# Shaping an antibody around an asparagine in a Leptospira protein

An asparagine sits near the end of a helix, with an amide side chain that can both donate and accept hydrogen bonds. It belongs to our target, a DNA-binding helix-turn-helix protein from Leptospira, and the binder facing it is an antibody Fv. Nothing here is measured: both the structures and the effects of the substitutions are computed predictions.

Target sequence: MTHIHQVDISIPGESGKWKENMAIKKETIDRAIERRQHCLDTSESDRLLLIDYIREFVDSKRGNQRLLTNASGVPESRISNLIRGTGRPPGIESIVALAKIIQNLHKE

Starting design: VH: QVQLKESGPGLVAPSQSLSITCTVSGFSLTDYNVHWVRQPPGKGLEWLGVIFLIGNTSYNSALMSRLSINRDNSKSQVFLKLNSLQTDDTAIYYCARVEFKPRPIILYWGQGTLVTVSA VL: DIQMTQSPASLSASVGETVTITCRASENIDDWLAWYQHKQGKSPQLLVYNADSLAEGVPSRFSGSGSGTQFSLKINSLQPEDFGSYYCQHGYNFPYTFGGGTKLEIK

In silico complex, binder last:
Amino acid sequence: MTHIHQVDISIPGESGKWKENMAIKKETIDRAIERRQHCLDTSESDRLLLIDYIREFVDSKRGNQRLLTNASGVPESRISNLIRGTGRPPGIESIVALAKIIQNLHKE
Amino acid sequence: QVQLKESGPGLVAPSQSLSITCTVSGFSLTDYNVHWVRQPPGKGLEWLGVIFLIGNTSYNSALMSRLSINRDNSKSQVFLKLNSLQTDDTAIYYCARVEFKPRPIILYWGQGTLVTVSA
Amino acid sequence: DIQMTQSPASLSASVGETVTITCRASENIDDWLAWYQHKQGKSPQLLVYNADSLAEGVPSRFSGSGSGTQFSLKINSLQPEDFGSYYCQHGYNFPYTFGGGTKLEIK
């Protein structure tokens, strides 16, 4: 992605001149929009995928929910609500943390 | 290579606050928990608390009114703060990383730092 | 909180003897127990995890046993380097409480 011209904002009172020092680069804005739009488009599918991943781990062996609580500090009841889809929506940071913990356990 | 190293004040007066820095290397604080343990002279090991990968904490109930654990992920540092010091807070303080195999174990310990609380 | 009662508090034994240290949990902790060796001036070292699994590099003369509330660490054919303090610790829930420790002295 190559650089394009900076966008300048003209201030009245100086004909034909631009204040070059106050420009925000279009490329920087474009990249920020692209990253945020990608997050919006994948948000629900990634969340559901990660919840399924966590549910599979919890269901695979007795005591795995306690392991997740110990490793994350997320209470067992909160993990139960997460994988059952009950109660308040969980934070994405918690879902990501739980998934990371499971991946680390599988690297063993 | 996983390493943890404590840096503390050595000597602190009663009623003041203790601050210890644990500097970690070989892992990210966003991926692993860091625990604190202390040992008073001539006594046993005492678990103090943990900061989890998402930044929440859990503390030893006997100390939770005076204890806080914080971190700076970008500097790979974890901070222990203990307020209202008493002479029986004199101890070697360790930071540590817990592993799960699958039950929790403390596999990586810092070298420890002695803190003496004395007038 | 789960209390860990460790016994004996101190123990003297000769090289070549077999010693056993016990640890009792106030509540069921299944197999969520570890044993550590702590020599003066050093950081603690893991000996046993999951109640009965030997940590890497630990001599086979060490063994752990138990589940639920009763646990033991056994040292066969005691060696001079085995003196120091020993601690059990549970990881079932928070706080991760240690036993009171056993100081092992070689006669």

Numbering runs sequentially along each chain, without an antibody numbering scheme. Binder residues carry a VH or VL prefix, and all others are the target's.

The asparagine is N70, and at the outset the light chain gathers around it and its helix neighbors R66 and L67. The heavy chain covers A71, S72 and loop residue G73, reaches A97, K100 and I101 on another helix, and meets E108 at the chain's end. A script chooses the substitutions, and each variant is built on and compared with the running best, initially the starting design.

## VH P102->Y + VH R103->P + VL F94->M

What comes of changing CDR-H3 and CDR-L3 together? Prediction: the variant ranks lower and is dropped.

VH P102 only grazes L67, whereas tyrosine hydrogen-bonds to N64 and lies against L67 and L105. Proline at VH 103 has no lasting contact. Meanwhile N70 loses most of its contact with VL 94 and its hydrogen bond from VL Y96. Those losses may outweigh the gains, though no single substitution can be blamed.

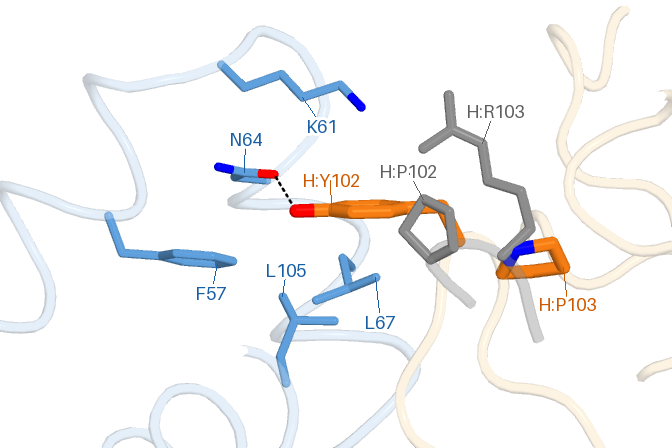
VH P102->Y + VH R103->P near N64, L67 and L105, with old side chains gray, new ones orange and target residues blue. Here and below, any dashes link polar atoms that lie close in one sampled model; some don't hold up in repeat predictions, and the text doesn't count them.

## VL Y92->M

Does this CDR-L3 position need a ring? Prediction: the ranking holds level, and tyrosine stays.

Methionine rests against R66 as tyrosine does, although the backbone hydrogen bonds to R66 and N70 disappear. A flexible hydrophobic chain seems an adequate partner for the arginine.

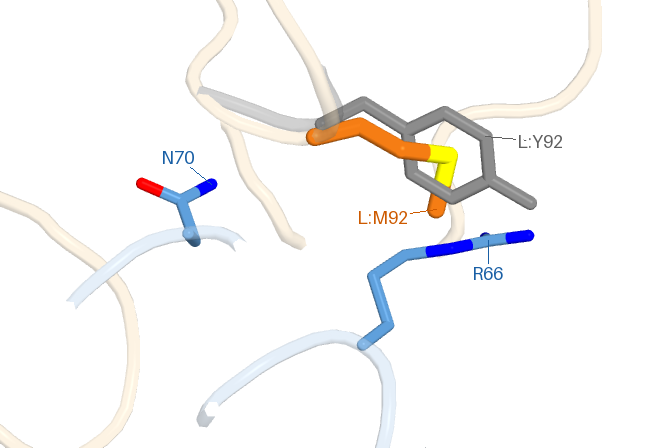
VL Y92->M beside R66 and N70.

## VH R103->K

How do two positive side chains compare in CDR-H3? Prediction: they rank about equally, so arginine remains.

Both merely brush L67. Keeping the charge at such a peripheral spot plausibly disturbs little.

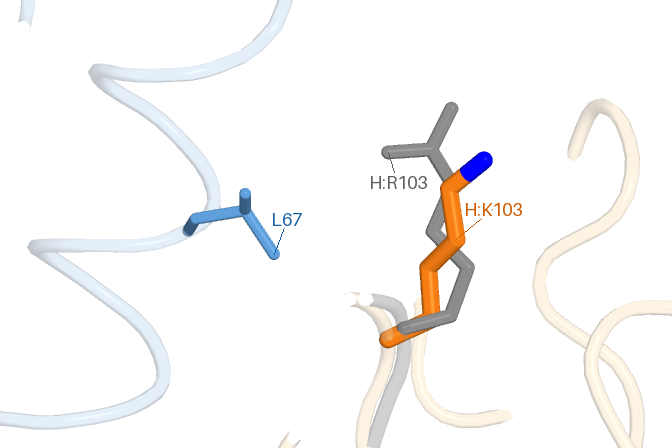
VH R103->K near L67.

## VH F52->L + VH R103->Y + VH P104->V

What if CDR-H2 loses a ring while CDR-H3 gains one? Prediction: the design ranks far lower and is discarded.

VH F52 originally covers A71, S72 and G73, while VH R103 and VH P104 skim L67 and N70, respectively. The variant cannot be placed reliably on the target. Losing a flat cover or a loop-stiffening proline could matter, but there are no dependable new contacts to check.

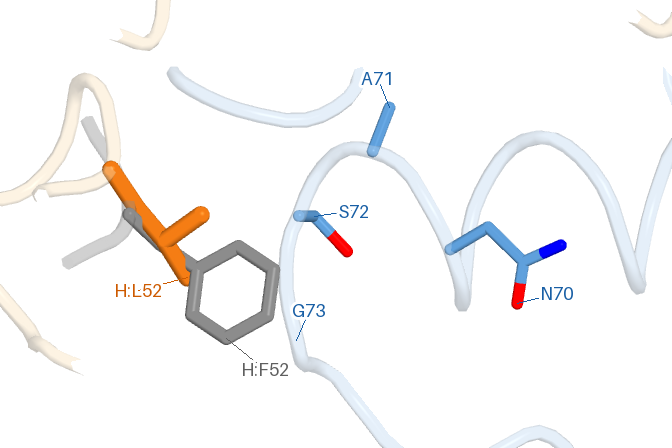
VH F52->L with N70, A71, S72 and G73.

## VH D31->S

How much rides on the charge in CDR-H1? Prediction: expected affinity is essentially unchanged, and aspartate is retained.

The salt bridge to K100 gives way to a hydrogen bond from the serine's backbone to N104. The charge pair appears replaceable, as solvent-exposed ones often are.

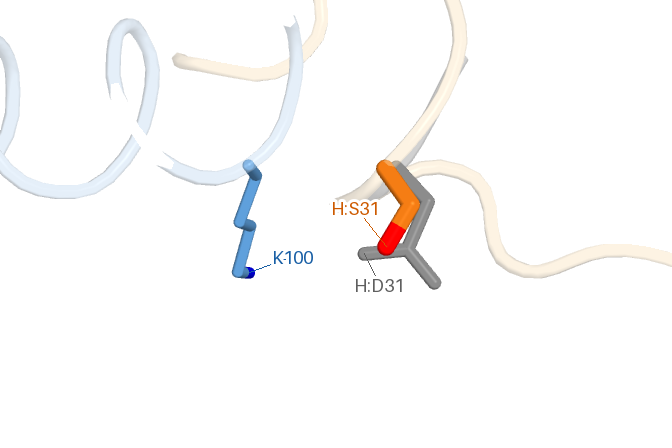
VH D31->S beside K100.

## VH F52->W + VL F94->Y + VL Y96->H

Can a different set of rings serve around N70? Prediction: this combination ranks lower and goes no further.

Tryptophan hydrogen-bonds to the N70 backbone but gives up phenylalanine's contact with A71. VL Y94 adds hydrogen bonds to N70, and VL H96 keeps tyrosine's bond without its packing. Extra hydrogen bonds evidently do not guarantee a better design.

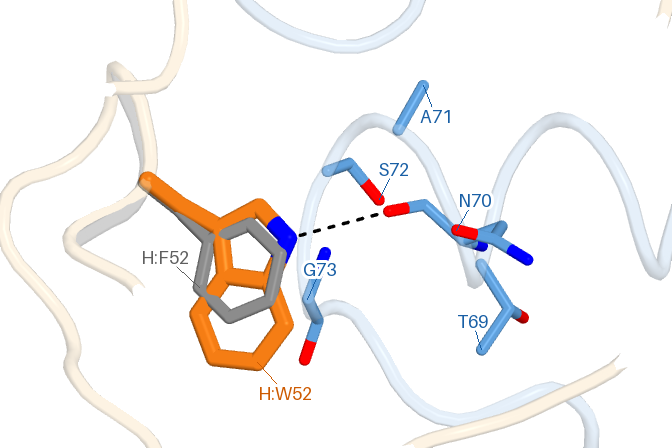
VH F52->W along the stretch from T69 to G73.

## VL Y96->N

Would one amide suit another? Prediction: the substitution is expected to reduce affinity, so it is left behind.

Tyrosine in CDR-L3 both touches N70 and hydrogen-bonds to it. Asparagine makes no stable target contact, probably because it is too short to reach.

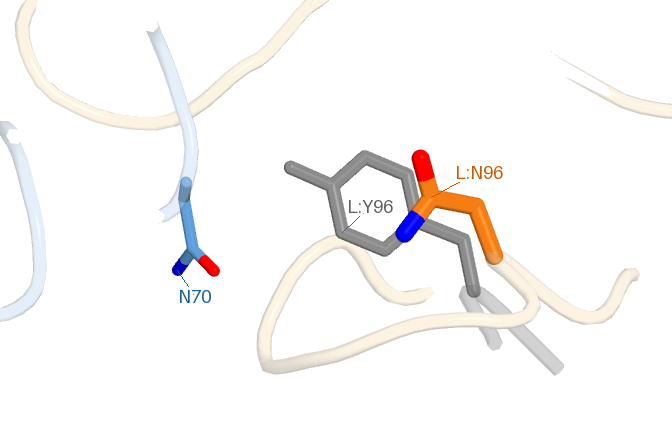
VL Y96->N facing N70.

## VL Y92->W

What does a larger ring do beside R66? Prediction: the variant ranks higher and becomes the running best.

Tryptophan keeps the packing and backbone hydrogen bond to R66, while the bond to N70 drops out. An indole can stack well against arginine, but the contacts alone do not explain the gain.

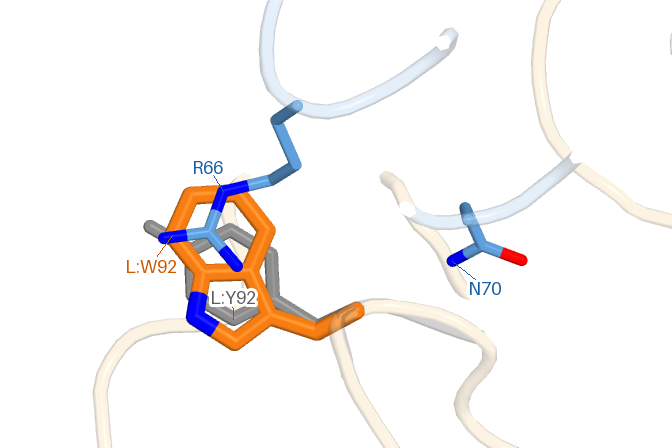
VL Y92->W with R66 and N70.

## VH I54->M

Does a longer reach matter in CDR-H2? Prediction: the ranking hardly moves, and isoleucine stays.

Methionine turns glancing contacts with S72, S94 and A97 into firmer ones, and VH N56 shifts its hydrogen bond from the backbone of G73 to that of S72. The cost of ordering a flexible chain may offset the closer fit.

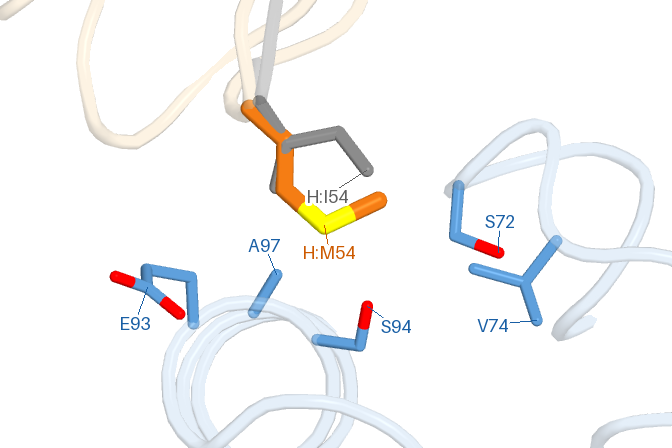
VH I54->M among S72, V74, E93, S94 and A97.

## VH D31->T + VH N33->K + VH F100->W

How does the interface take changes to both CDR-H1 and CDR-H3? Prediction: the variant falls far down the ranking and is rejected.

Beforehand, VH D31 pairs with K100, VH N33 bonds to the A71 backbone, and VH F100 nestles among L67, N70, A71 and L105. Afterward, no trustworthy binding arrangement emerges. Crowding by lysine or tryptophan is possible, but remains a guess.

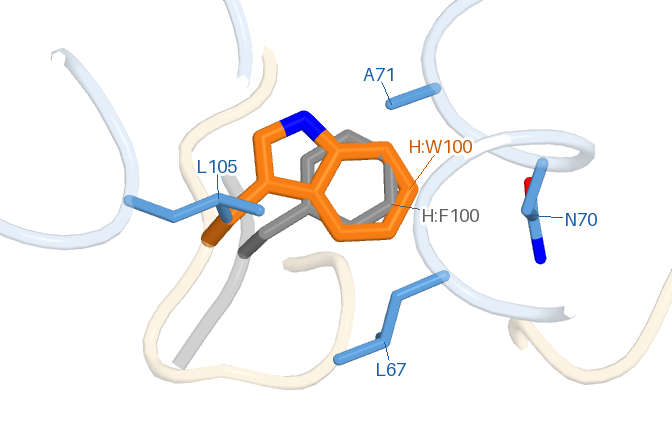
VH F100->W with L67, N70, A71 and L105.

## VH I54->L + VH E99->N + VL F94->Y

What happens with a leucine, an amide and a hydroxyl together? Prediction: the trio is expected to enhance affinity, and all three join the running best.

Leucine settles against S94 and A97, which isoleucine only skims. VH N99 touches E108, where glutamate has no steady contact and carries the same charge. VL Y94 keeps its ring against N70 and adds a hydrogen bond to that residue's backbone. Elsewhere, the backbones of VH D31 and VH F100 gain bonds to N104 and E108, respectively. The credit belongs to the set.

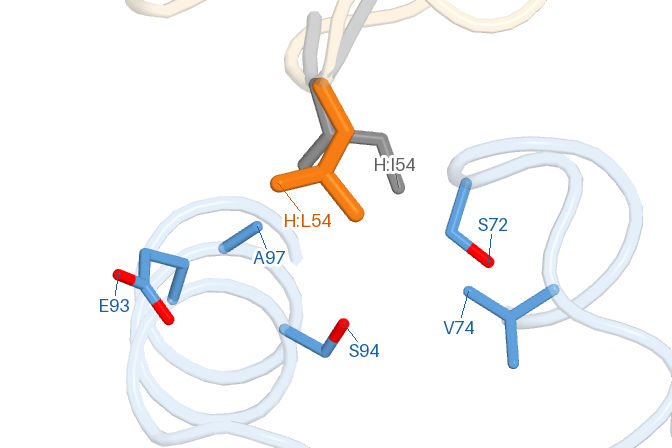
VH I54->L among S72, V74, E93, S94 and A97.

## VH N99->A

Is the new CDR-H3 amide needed? Prediction: alanine ranks about the same, and asparagine is kept.

The contact with E108 vanishes, as does the backbone bond from VH K101 to E108, while VL Y94 gains a bond to N70. The amide itself seems to contribute little.

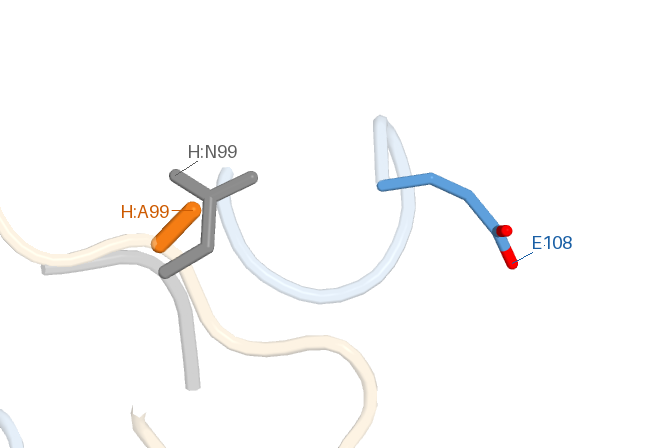
VH N99->A near E108.

## VH D31->E

What about a longer acid near K100? Prediction: there is no clear change, so aspartate remains.

Glutamate keeps the backbone bond to N104 but loses the salt bridge. As with serine, that pairing looks optional.

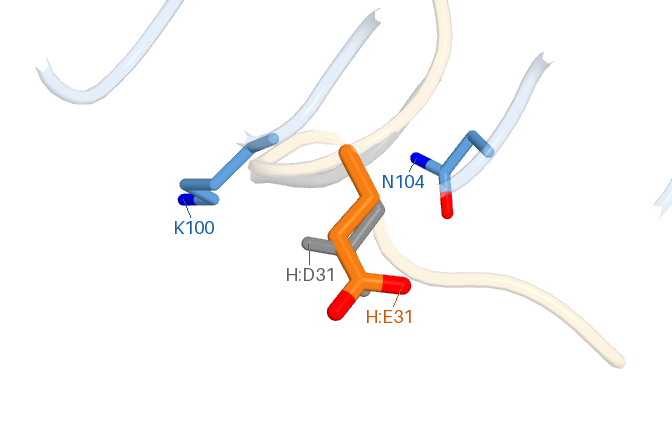
VH D31->E with K100 and N104.

## VH F100->I

Can a branched side chain stand in for this CDR-H3 ring? Prediction: affinity is expected to fall, and phenylalanine stays.

Isoleucine still meets A71 and L105 and picks up L67, but it loses contact with N70 and the backbone bond to E108. The broader ring probably fills the space between the helices better.

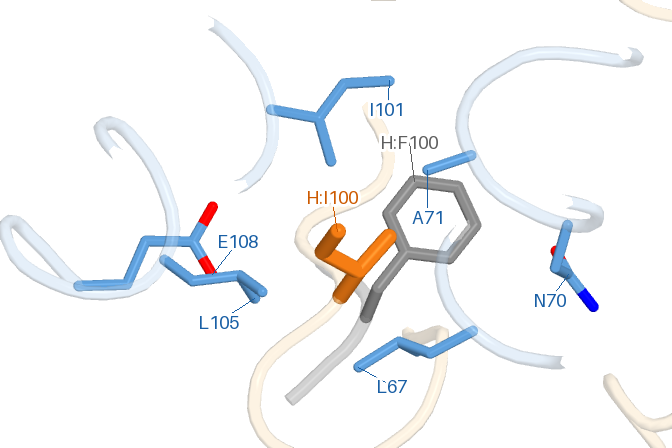
VH F100->I among L67, N70, A71, I101, L105 and E108.

## VL W92->F

Will a plain phenyl ring do against R66? Prediction: the two rank similarly, and tryptophan carries on.

Phenylalanine preserves the R66 packing and the backbone bonds to R66 and N70 that tryptophan has by this stage. Ring size alone is therefore unlikely to explain the preferences here.

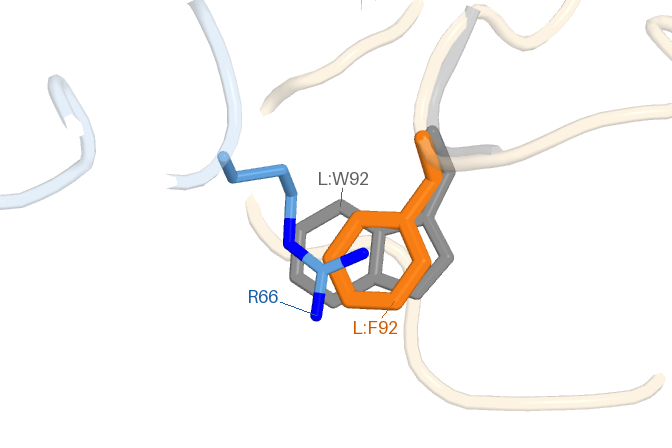
VL W92->F beside R66.

## VL Y96->R

How does a long, charged side chain fare opposite N70? Prediction: the design ranks higher, and arginine enters the running best.

Arginine keeps the hydrogen bond to N70 without tyrosine's packing. VH F100 leaves N70 for I101 and N104, and VH Y32 gains a bond to E108. A long, flexible donor may satisfy N70 while letting the heavy chain settle against the other helix.

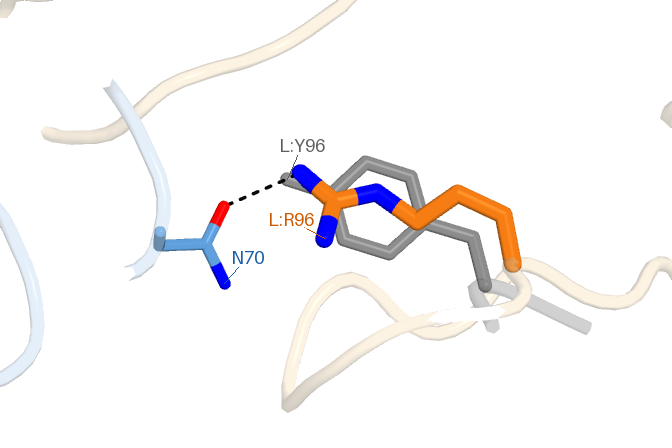
VL Y96->R facing N70.

## VL Y94->L

Is a hydrophobic side chain enough at this CDR-L3 position? Prediction: the variant ranks far lower and is set aside.

Leucine loses both tyrosine's packing against N70 and its bond to the N70 backbone. The bond from VL R96 goes too, suggesting that the ring helps organize its neighbor.

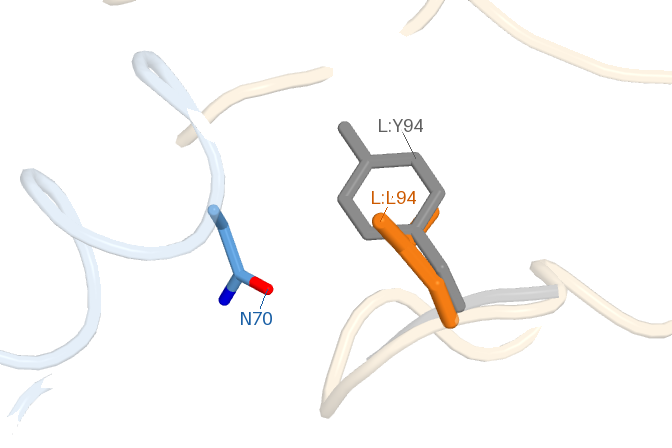
VL Y94->L near N70.

## VH N99->Y

Is there room for a ring beside E108? Prediction: tyrosine is expected to reduce affinity and is not adopted.

It touches E108 as asparagine does, but VH K101 loses its L105 contact and its backbone bond to E108. Alanine also loses that bond without penalty, so bulk displacing VH K101 from L105 is the likelier cause.

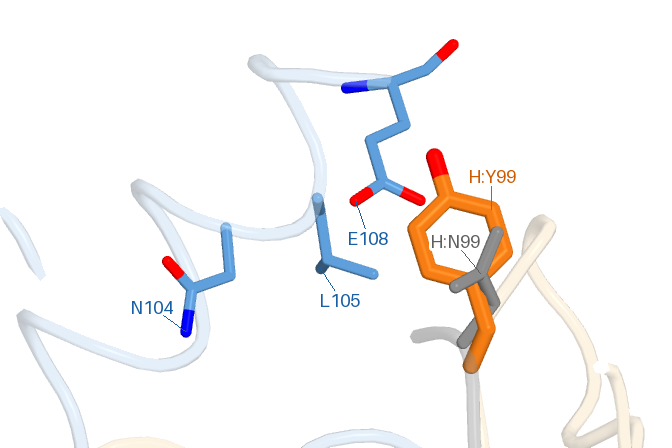
VH N99->Y with N104, L105 and E108.

## The final design

The best design overall carries VH I54->L + VH E99->N + VL Y92->W + VL F94->Y + VL Y96->R. It ranks far higher than the start, and its interface is predicted with confidence.

Final design: VH: QVQLKESGPGLVAPSQSLSITCTVSGFSLTDYNVHWVRQPPGKGLEWLGVIFLLGNTSYNSALMSRLSINRDNSKSQVFLKLNSLQTDDTAIYYCARVNFKPRPIILYWGQGTLVTVSA VL: DIQMTQSPASLSASVGETVTITCRASENIDDWLAWYQHKQGKSPQLLVYNADSLAEGVPSRFSGSGSGTQFSLKINSLQPEDFGSYYCQHGWNYPRTFGGGTKLEIK

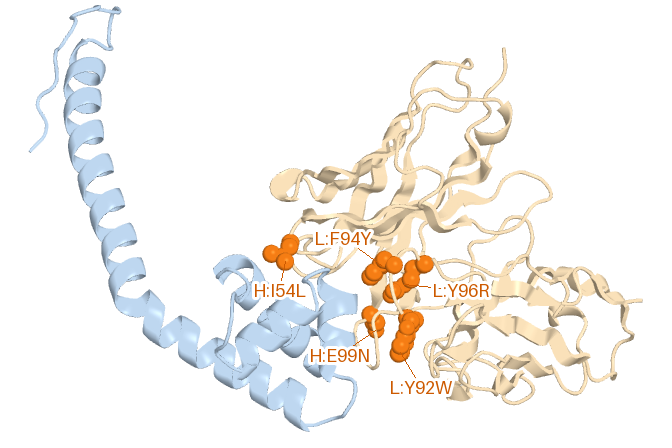
The whole final complex, with the target pale blue, the binder pale orange and side chains that differ from the start as orange spheres.

## What this target wants

The predictions favor surrounding N70 with CDR-L3: an aromatic residue at VL 94, tyrosine in the best design, and a far-reaching hydrogen-bond donor at VL 96, preferably arginine. Against R66 they favor tryptophan or phenylalanine at VL 92.

In the heavy chain, they favor phenylalanine at VH 100, amid A71, I101 and L105. The best design also keeps VH F52 over A71 to G73, VH N33 at the A71 backbone, leucines at VH 53 and 54 against A97, and VH K101 by E108, although these are not tested individually. VH 31 tolerates serine or either acid, and VH 99 suits a small neutral residue.

The predictions argue against leucine at VL 94, a short side chain at VL 96, isoleucine at VH 100 and bulk at VH 99. They also advise caution with simultaneous changes around VH F52 and VH P104, or VH N33 and VH F100, where the modelled complex loses any reliable arrangement.